The binder covers a helical face of a bacterial four helix bundle protein, a surface that mixes nonpolar side chains with charged and polar ones. It is a minibinder of 92 residues. Every structure, contact and judgment of binding given here comes from computation, and none has been measured.

Target sequence: MQDYHQLDIWNRAMDYAVAVYEFVASLPEQEKYNLASQLRRAVTSAPLNIAEGCGAASNTEFGRFLGYAYRSLKEVVTALELCERLYRSLPPDRMHSLINEGNQISKMTYGLMQKVDPGDHLR

Starting binder sequence: GLTEAEEAAIRKEILKIYRKMVYANVLDQGVENLLPSLKRDLKDERENGGENAAENIAEIKRRMKQAKKDIVAGRKAYAKLEKEEAAEYAKL

The two are predicted to dock like this:
């Protein structure tokens, strides 16, 4: 059983989740139960699925959990892009950094998916 | 007001709360993937299990019970942390 605490993608996904939690606290109060809630839930799903995948009985199952993580990261990036369009006063450098990190983690997750189950095409 | 050191200490506590909230949500979200998978495994053992079916069913049920406990614990922890987050922000 692989120790996910040693995985770079898990550690980055955890740090990314904390950064997104901090970011959504700056959203207007009206988003508390809307975009902020959606972002916190979606970004948490990435490290959850990476950790669950590490406990999987097979590489195929591991790849499936990594696929869930990948899609959750894409949801986060899309929601952040929506925040940019809705709230032009948000700090643009911070937004672009968060979007870039989400995309980087998703690329790393996809690369790991291909290594553990090269026949699985989640497109 | 707050000194820069006092504000930094409060923000450091908020980050610790966020780390705990991420873990609490990990427990809560286990239902999305783990519990349905265990329910599927339980059905398969009941329908197609071999000599060890009773032992496998018992283990699956134990894991389902633990997953349900983890979900409840995660939701409770998250709600408490939301109150702690608000209290820390109120200091700013």
């Amino acid at each position: 059983m692989q120790d996910y605490h040693q995985l770079d993608i898990w550690n980055r996904a955890m740090d990314y989740a904390v950064a997104v939690y901090e970011f959504v606290a700056s959203l207007p109060e009206q988003e508390k139960y809307n975009l902020a809630s959606q972002l916190r839930r979606a970004v948490t799903s990435a490290p959850l699925n990476i950790a669950e995948g590490c406990g999987a009985a097979s590489n195929t199952e591991f790849g499936r959990f990594l696929g869930y993580a990948y899609r959750s990261l894409k949801e986060v990036v899309t929601a952040l892009e929506l925040c940019e369009r809705l709230y032009r006063s948000l700090p643009p450098d911070r937004m672009h950094s968060l979007i870039n990190e989400g995309n980087q983690i998703s690329k790393m997750t996809y690369g790991l998916m291909q290594k553990v189950d090269p026949g699985d095409h989640l497109r | 007001g707050l000194t820069e050191a006092e504000e930094a200490a409060i923000r450091k506590e908020i980050l610790k709360i966020y780390r705990k909230m991420v873990y609490a949500n990990v427990l809560d979200q286990g239902v999305e993937n783990l519990l349905p998978s265990l329910k599927r495994d339980l059905k398969d053992e009941r329908e197609n299990g071999g000599e060890n079916a009773a032992e496998n069913i018992a283990e699956i049920k134990r894991r389902m019970k633990q997953a349900k406990k983890d979900i409840v614990a995660g939701r409770k922890a998250y709600a408490k942390l939301e109150k702690e987050e608000a209290a820390e922000y109120a200091k700013l």

Round 1 replaces Y with I at position 18, in the binder's first helix. The starting design has no reliable placement on the target, so Y18 has no assignable contacts. The replacement likely disfavors complex formation. The variant is not reliably placed either, which leaves the decline unexplained, and the start remains the current lead.

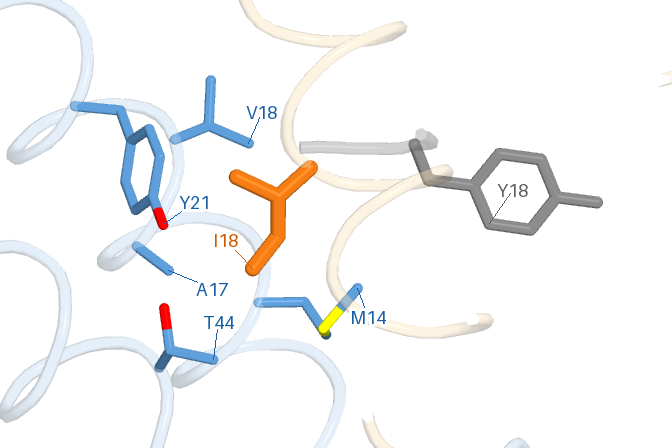
Y (gray) to I (orange) at position 18, with the old binder laid onto the new pose and target M14, A17, V18, Y21 and T44 in blue. The close-ups each come from a single predicted structure, whose polar contacts are dashed; the description keeps to bonds found in a majority of the models.

Round 2 changes the same residue, Y to K at position 18. The model indicates that this weakens the interface with the target. Lysine exchanges an aromatic ring for a flexible, charged chain, but no dependable pose shows why that matters. The replacement is dropped.

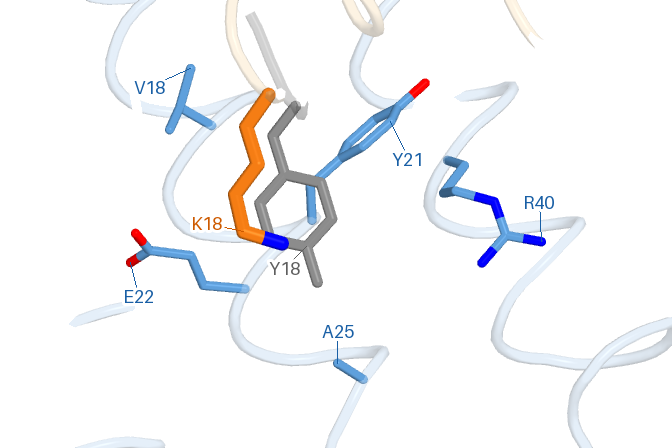
Y to K at position 18, with target V18, Y21, E22, A25 and R40.

Round 3 moves to the second helix with Y to E at position 78, where the tyrosine's partners are likewise unknown. The variant is predicted to bind less tightly than the current lead. Its placement is still uncertain, so contacts offer no explanation, and Y78 stays.

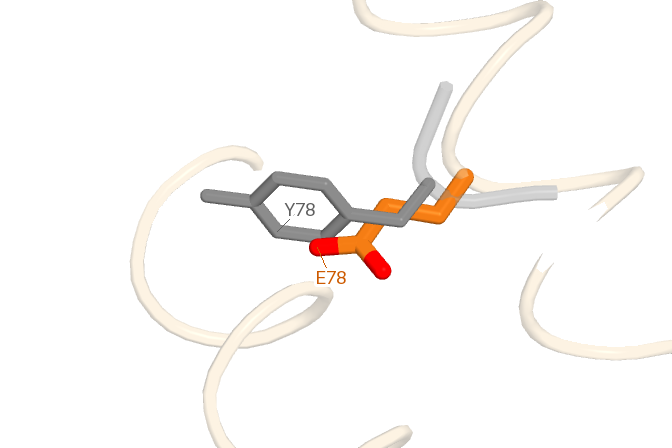
Y to E at position 78, with the old binder laid onto the new pose and no target residue near enough to draw.

Round 4 tests S to R at position 37, in the first helix, where the serine has no defined partner. The binder is expected to bind the target better. It now takes a credible pose, with R37 forming a salt bridge to target E52. The long, positive side chain may help fix the binder's position through a charge pair that serine cannot make. This variant becomes the current lead.

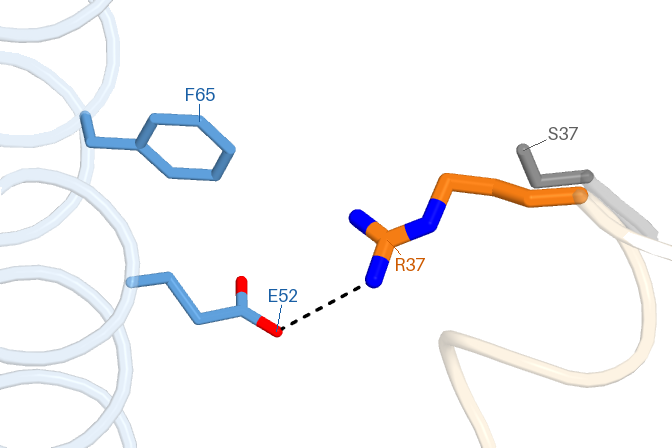
S to R at position 37, with the old binder laid onto the new pose beside target E52 and F65.

Round 5 applies Y to E at position 78 to the new lead, in which the tyrosine only grazes target Y21 and R40. The replacement likely disfavors complex formation by a large margin and is discarded. The variant has no trustworthy pose. Such light contacts hardly account for the loss, though the ring may also support the binder's own fold.

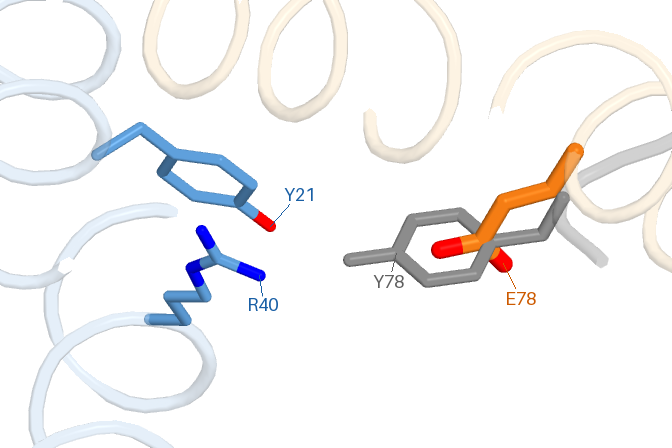
Y to E at position 78, with the variant laid onto the earlier design's pose beside target Y21 and R40.

Round 6 makes the replacement E to D at position 85, in the second helix, where the glutamate forms a salt bridge with target R40. In the model, this greatly weakens the interface. The binder can no longer be placed with confidence. Aspartate has the same charge but is one carbon shorter, which suggests that reach matters for this pairing. The lead keeps E85.

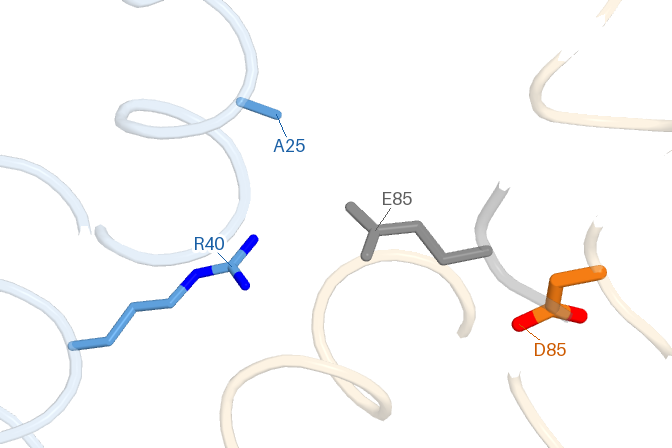
E to D at position 85, with the variant laid onto the earlier design's pose beside target A25 and R40.

Round 7 tests V to M at position 22, where the first-helix valine nestles among target M14, A17, V18 and Y21. The complex is predicted to be less tight than that of the current lead. Methionine meets the same residues, but binder R19 loses its packing on target V18, and binder N25 and V26 lose a hydrogen bond and packing, respectively, with target T44. The longer chain probably crowds a site that valine already fills, so V22 stays.

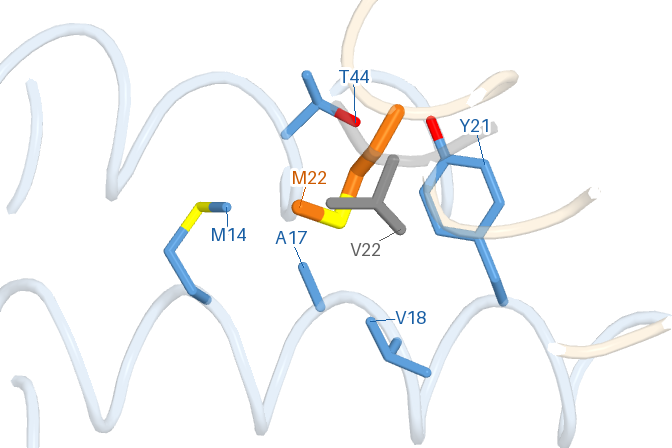
V to M at position 22, with target M14, A17, V18, Y21 and T44.

Round 8 moves one helical turn along, with V to M at position 26. This valine rests against target T44 and L48. The prediction is for better binding. Methionine keeps both contacts and extends to target M14 and P47, and the broader nonpolar packing appears to outweigh the loss of hydrogen bonds from binder N25 and Q29 to target T44. M26 joins the current lead.

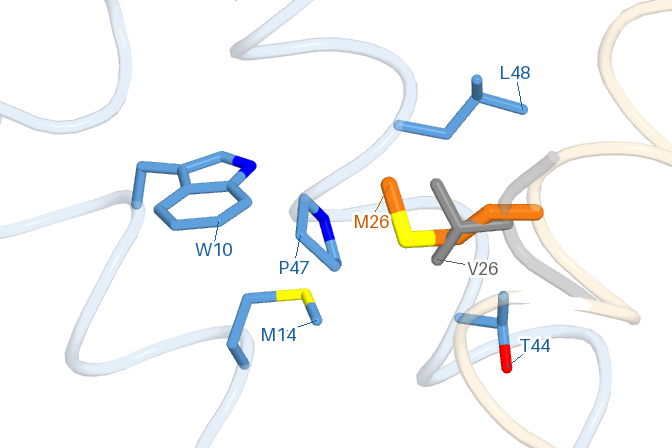
V to M at position 26, with target W10, M14, T44, P47 and L48.

Round 9 introduces Y to E at position 18, where the tyrosine now lies against target Y21 and E22. This likely disfavors complex formation. Glutamate touches the same pair but puts a negative charge close to target E22. Repulsion and the loss of the ring are plausible causes, and the lead is unchanged.

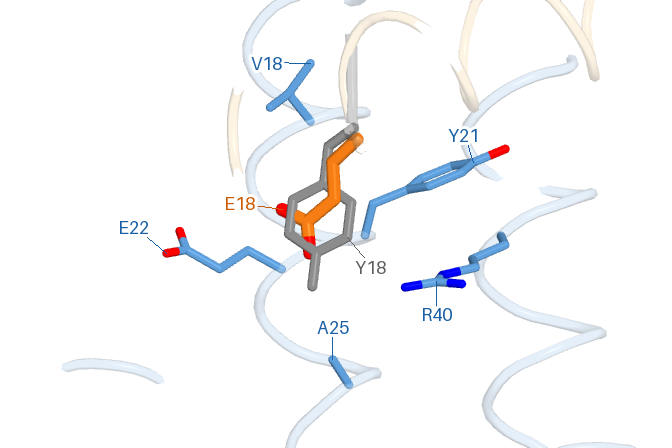
Y to E at position 18, with target V18, Y21, E22, A25 and R40.

Round 10 tests Y to E at position 23, a first-helix site that leans on target M14. According to the model, this strengthens the interface. Glutamate itself only brushes M14, but binder L15 gains packing on target E22, binder R19 a salt bridge to target D15, and binder Y78 a hydrogen bond to target R40. Binder E32 loses its salt bridge to target R41, and binder Y89 its packing on target A25. The benefit seems to come from a shift in how the binder sits, and E23 is carried forward.

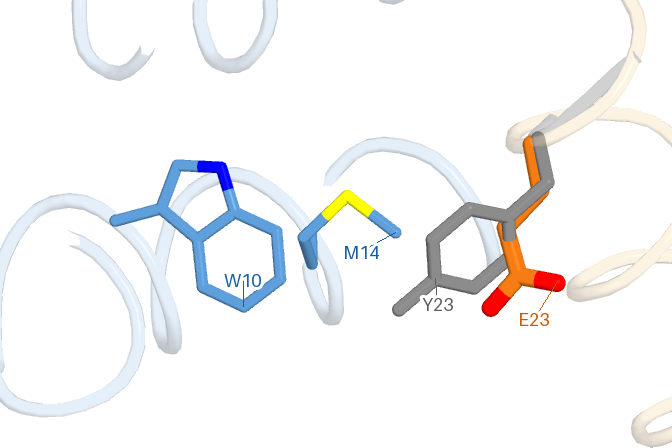
Y to E at position 23, with target W10 and M14.

Round 11 makes the replacement M to V at position 26, where methionine spans target M14, T44, P47 and L48. The variant is computed to bind less tightly than the current lead. Valine reaches only T44 and L48, and binder Y78 loses its hydrogen bond to target R40. New links from binder Q29 to target S45 and from binder E32 to target R41 apparently do not make up for the shorter reach. M26 is retained.

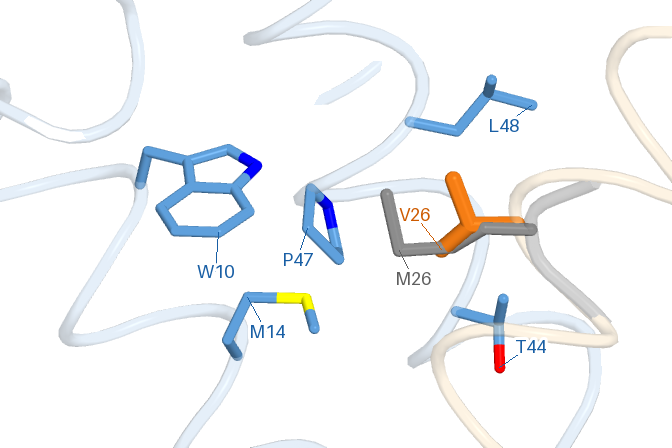
M to V at position 26, with target W10, M14, T44, P47 and L48.

Round 12 tests Y to S at position 18, replacing the ring that contacts target Y21 and E22. The binder is expected to bind much worse. Serine only skims target V18, Y21 and E22. Binder E32 regains its salt bridge, but binder R19 loses its bridge to target D15, and binder L15 and V22 lose packing on target E22 and M14, respectively. A small residue here probably loosens this whole stretch of helix, and Y18 stays.

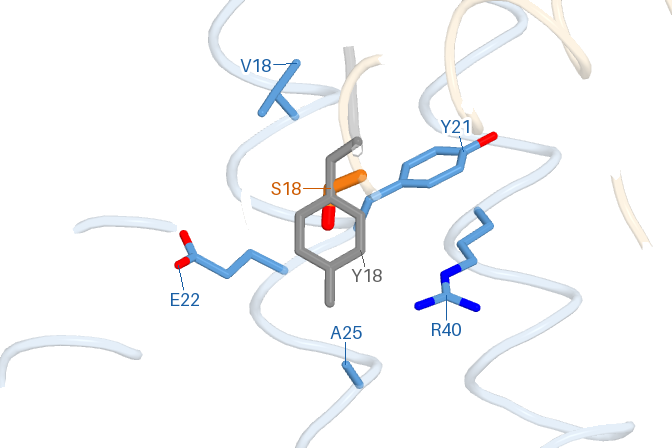
Y to S at position 18, with target V18, Y21, E22, A25 and R40.

Round 13 makes the replacement Y to F at position 78, where the tyrosine hydrogen bonds to target R40. This likely leaves complex formation about the same. Phenylalanine makes only marginal contact with R40, while binder E32 pairs again with target R41. Set beside the glutamate variants, this suggests that the ring matters more than its hydroxyl. The current lead keeps Y78.

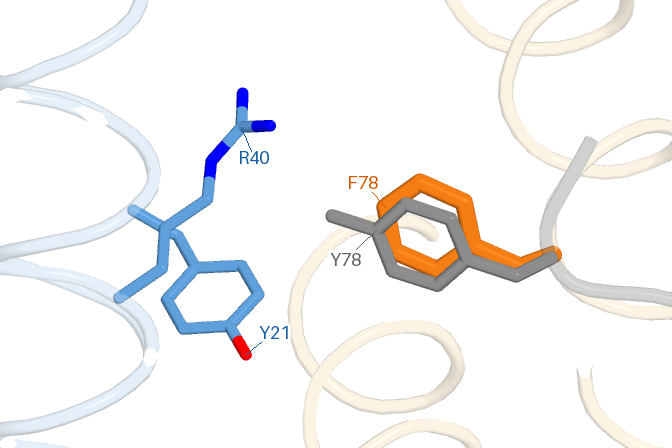
Y to F at position 78, with target Y21 and R40.

Round 14 tests E to L at position 23, where glutamate lightly touches target M14. The modelled interface weakens. Leucine gains no firmer hold on M14. The binder's E32 salt bridge and Y89 packing return, while its L15 packing on target E22 and its R19 bridge to target D15 disappear. Tyrosine gives the same pattern, so glutamate may act indirectly by favoring the latter contacts, and it stays.

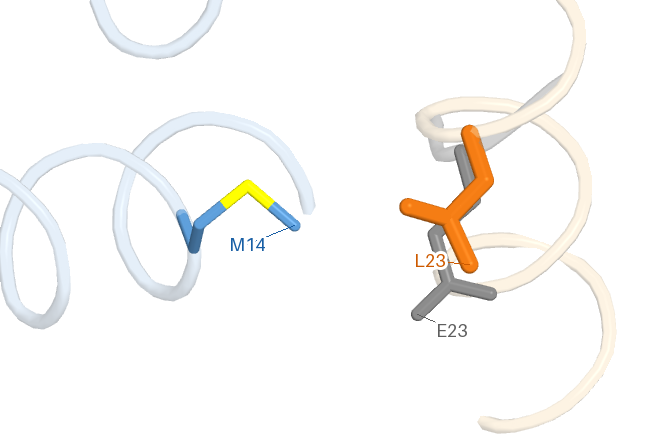
E to L at position 23, with target M14.

Round 15 introduces N to F at position 25, where the first-helix asparagine hydrogen bonds to target Y21 and sits against target T44. The predicted complex is less tight than that of the current lead. Phenylalanine packs against target R41 and T44 but cannot supply the hydrogen bond. Binder V22 also loses packing on target V18, and binder Q29 its bond to the backbone of target R41. The site appears to suit a compact polar residue, and N25 remains.

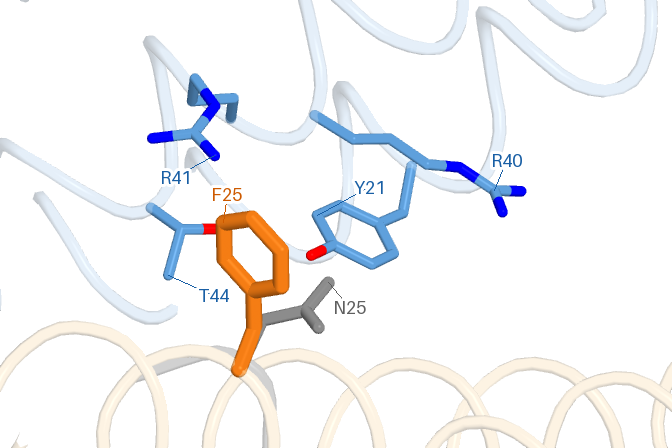
N to F at position 25, with target Y21, R40, R41 and T44.

Round 16 tests V to G at position 31, a first-helix residue with no consistent target contact. The binder is predicted to bind the target much better. Glycine has no consistent contact either, so the contacts do not explain the gain. Its backbone freedom might let the neighboring segment settle more favorably. G31 enters the current lead.

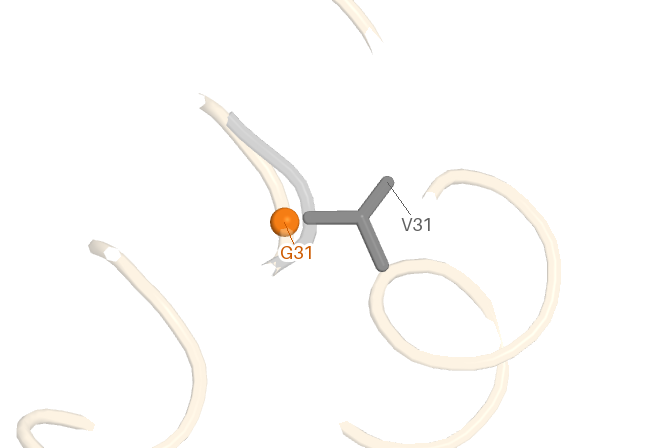
V to G at position 31, with no target residue near enough to draw.

Round 17 makes the replacement Y to W at position 18, where tyrosine still lies on target Y21 and E22. This likely disfavors complex formation. Tryptophan keeps both partners, and binder D28 gains a salt bridge to target R41. However, binder L15 loses packing on target E22, and binder R19 loses both its packing on target M14 and its bridge to target D15. The larger ring probably displaces its neighbors, and it is not adopted.

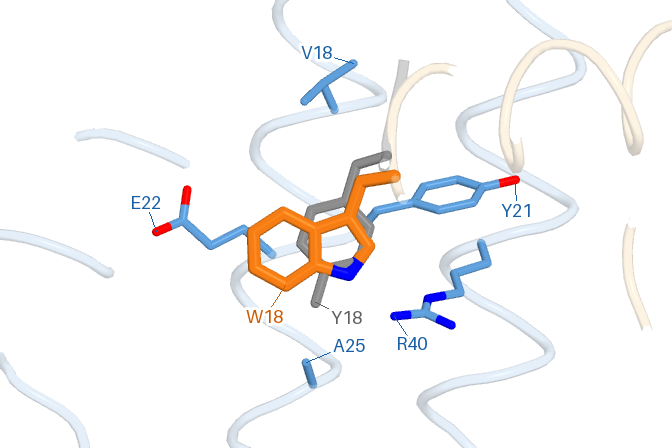
Y to W at position 18, with target V18, Y21, E22, A25 and R40.

Round 18 tests Q to E at position 29, in the first helix. The glutamine hydrogen bonds to the backbone of target R41 and packs against R41 and T44. The model rates the interface about as strong as before. Glutamate instead hydrogen bonds to target S45 and lies against S45 and L48, while binder V22 loses packing on target V18. One set of contacts seems to substitute for the other, and the lead keeps Q29.

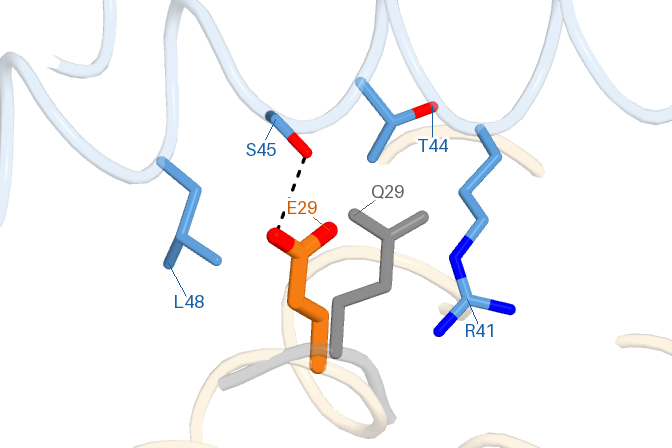
Q to E at position 29, with target R41, T44, S45 and L48.

The best design overall is the lead from round 16. It carries Y to E at position 23, V to M at position 26, V to G at position 31 and S to R at position 37. Its interface is modelled with confidence, and it is predicted to bind far better than the start.

Final binder sequence: GLTEAEEAAIRKEILKIYRKMVEANMLDQGGENLLPRLKRDLKDERENGGENAAENIAEIKRRMKQAKKDIVAGRKAYAKLEKEEAAEYAKL

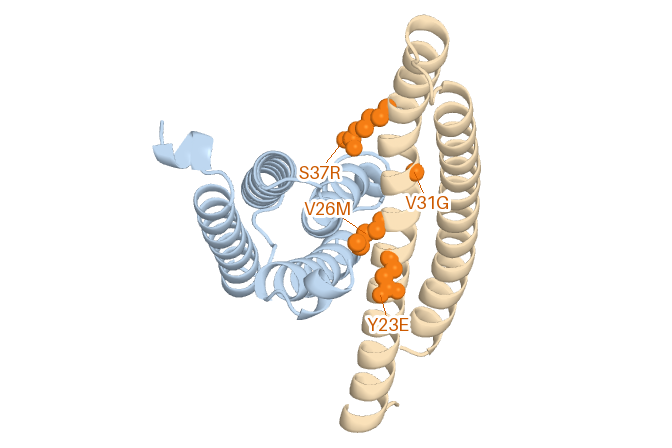
The whole final complex, with the target in pale blue, the binder in pale orange and the side chains that differ from the start as orange spheres.

For this target, the predictions favor a binder helix with side chains closely matched in size to the surface. The core is binder Y18 against target Y21 and E22, a compact V22 among target M14, A17, V18 and Y21, and a long M26 across target M14, T44, P47 and L48. Binder L15 and M21 add packing, although neither is varied here.

Around that core, the predictions favor polar partners: binder N25 for target Y21, Q or E at position 29, and, in the final model, binder R19 and E32 for target D15 and R41. Position 78 does best with an aromatic ring, either Y or F. Binder R37 and E85 are preferred when tested, though their salt bridges are not among the final design's main contacts. Binder E23 and G31 are favored despite little or no direct contact.

The replacements predicted to cost binding, and so to be avoided, are smaller, charged or bulkier residues at position 18, methionine at 22, tyrosine or leucine at 23, a large ring at 25, shorter chains at 26 and 85, and glutamate at 78.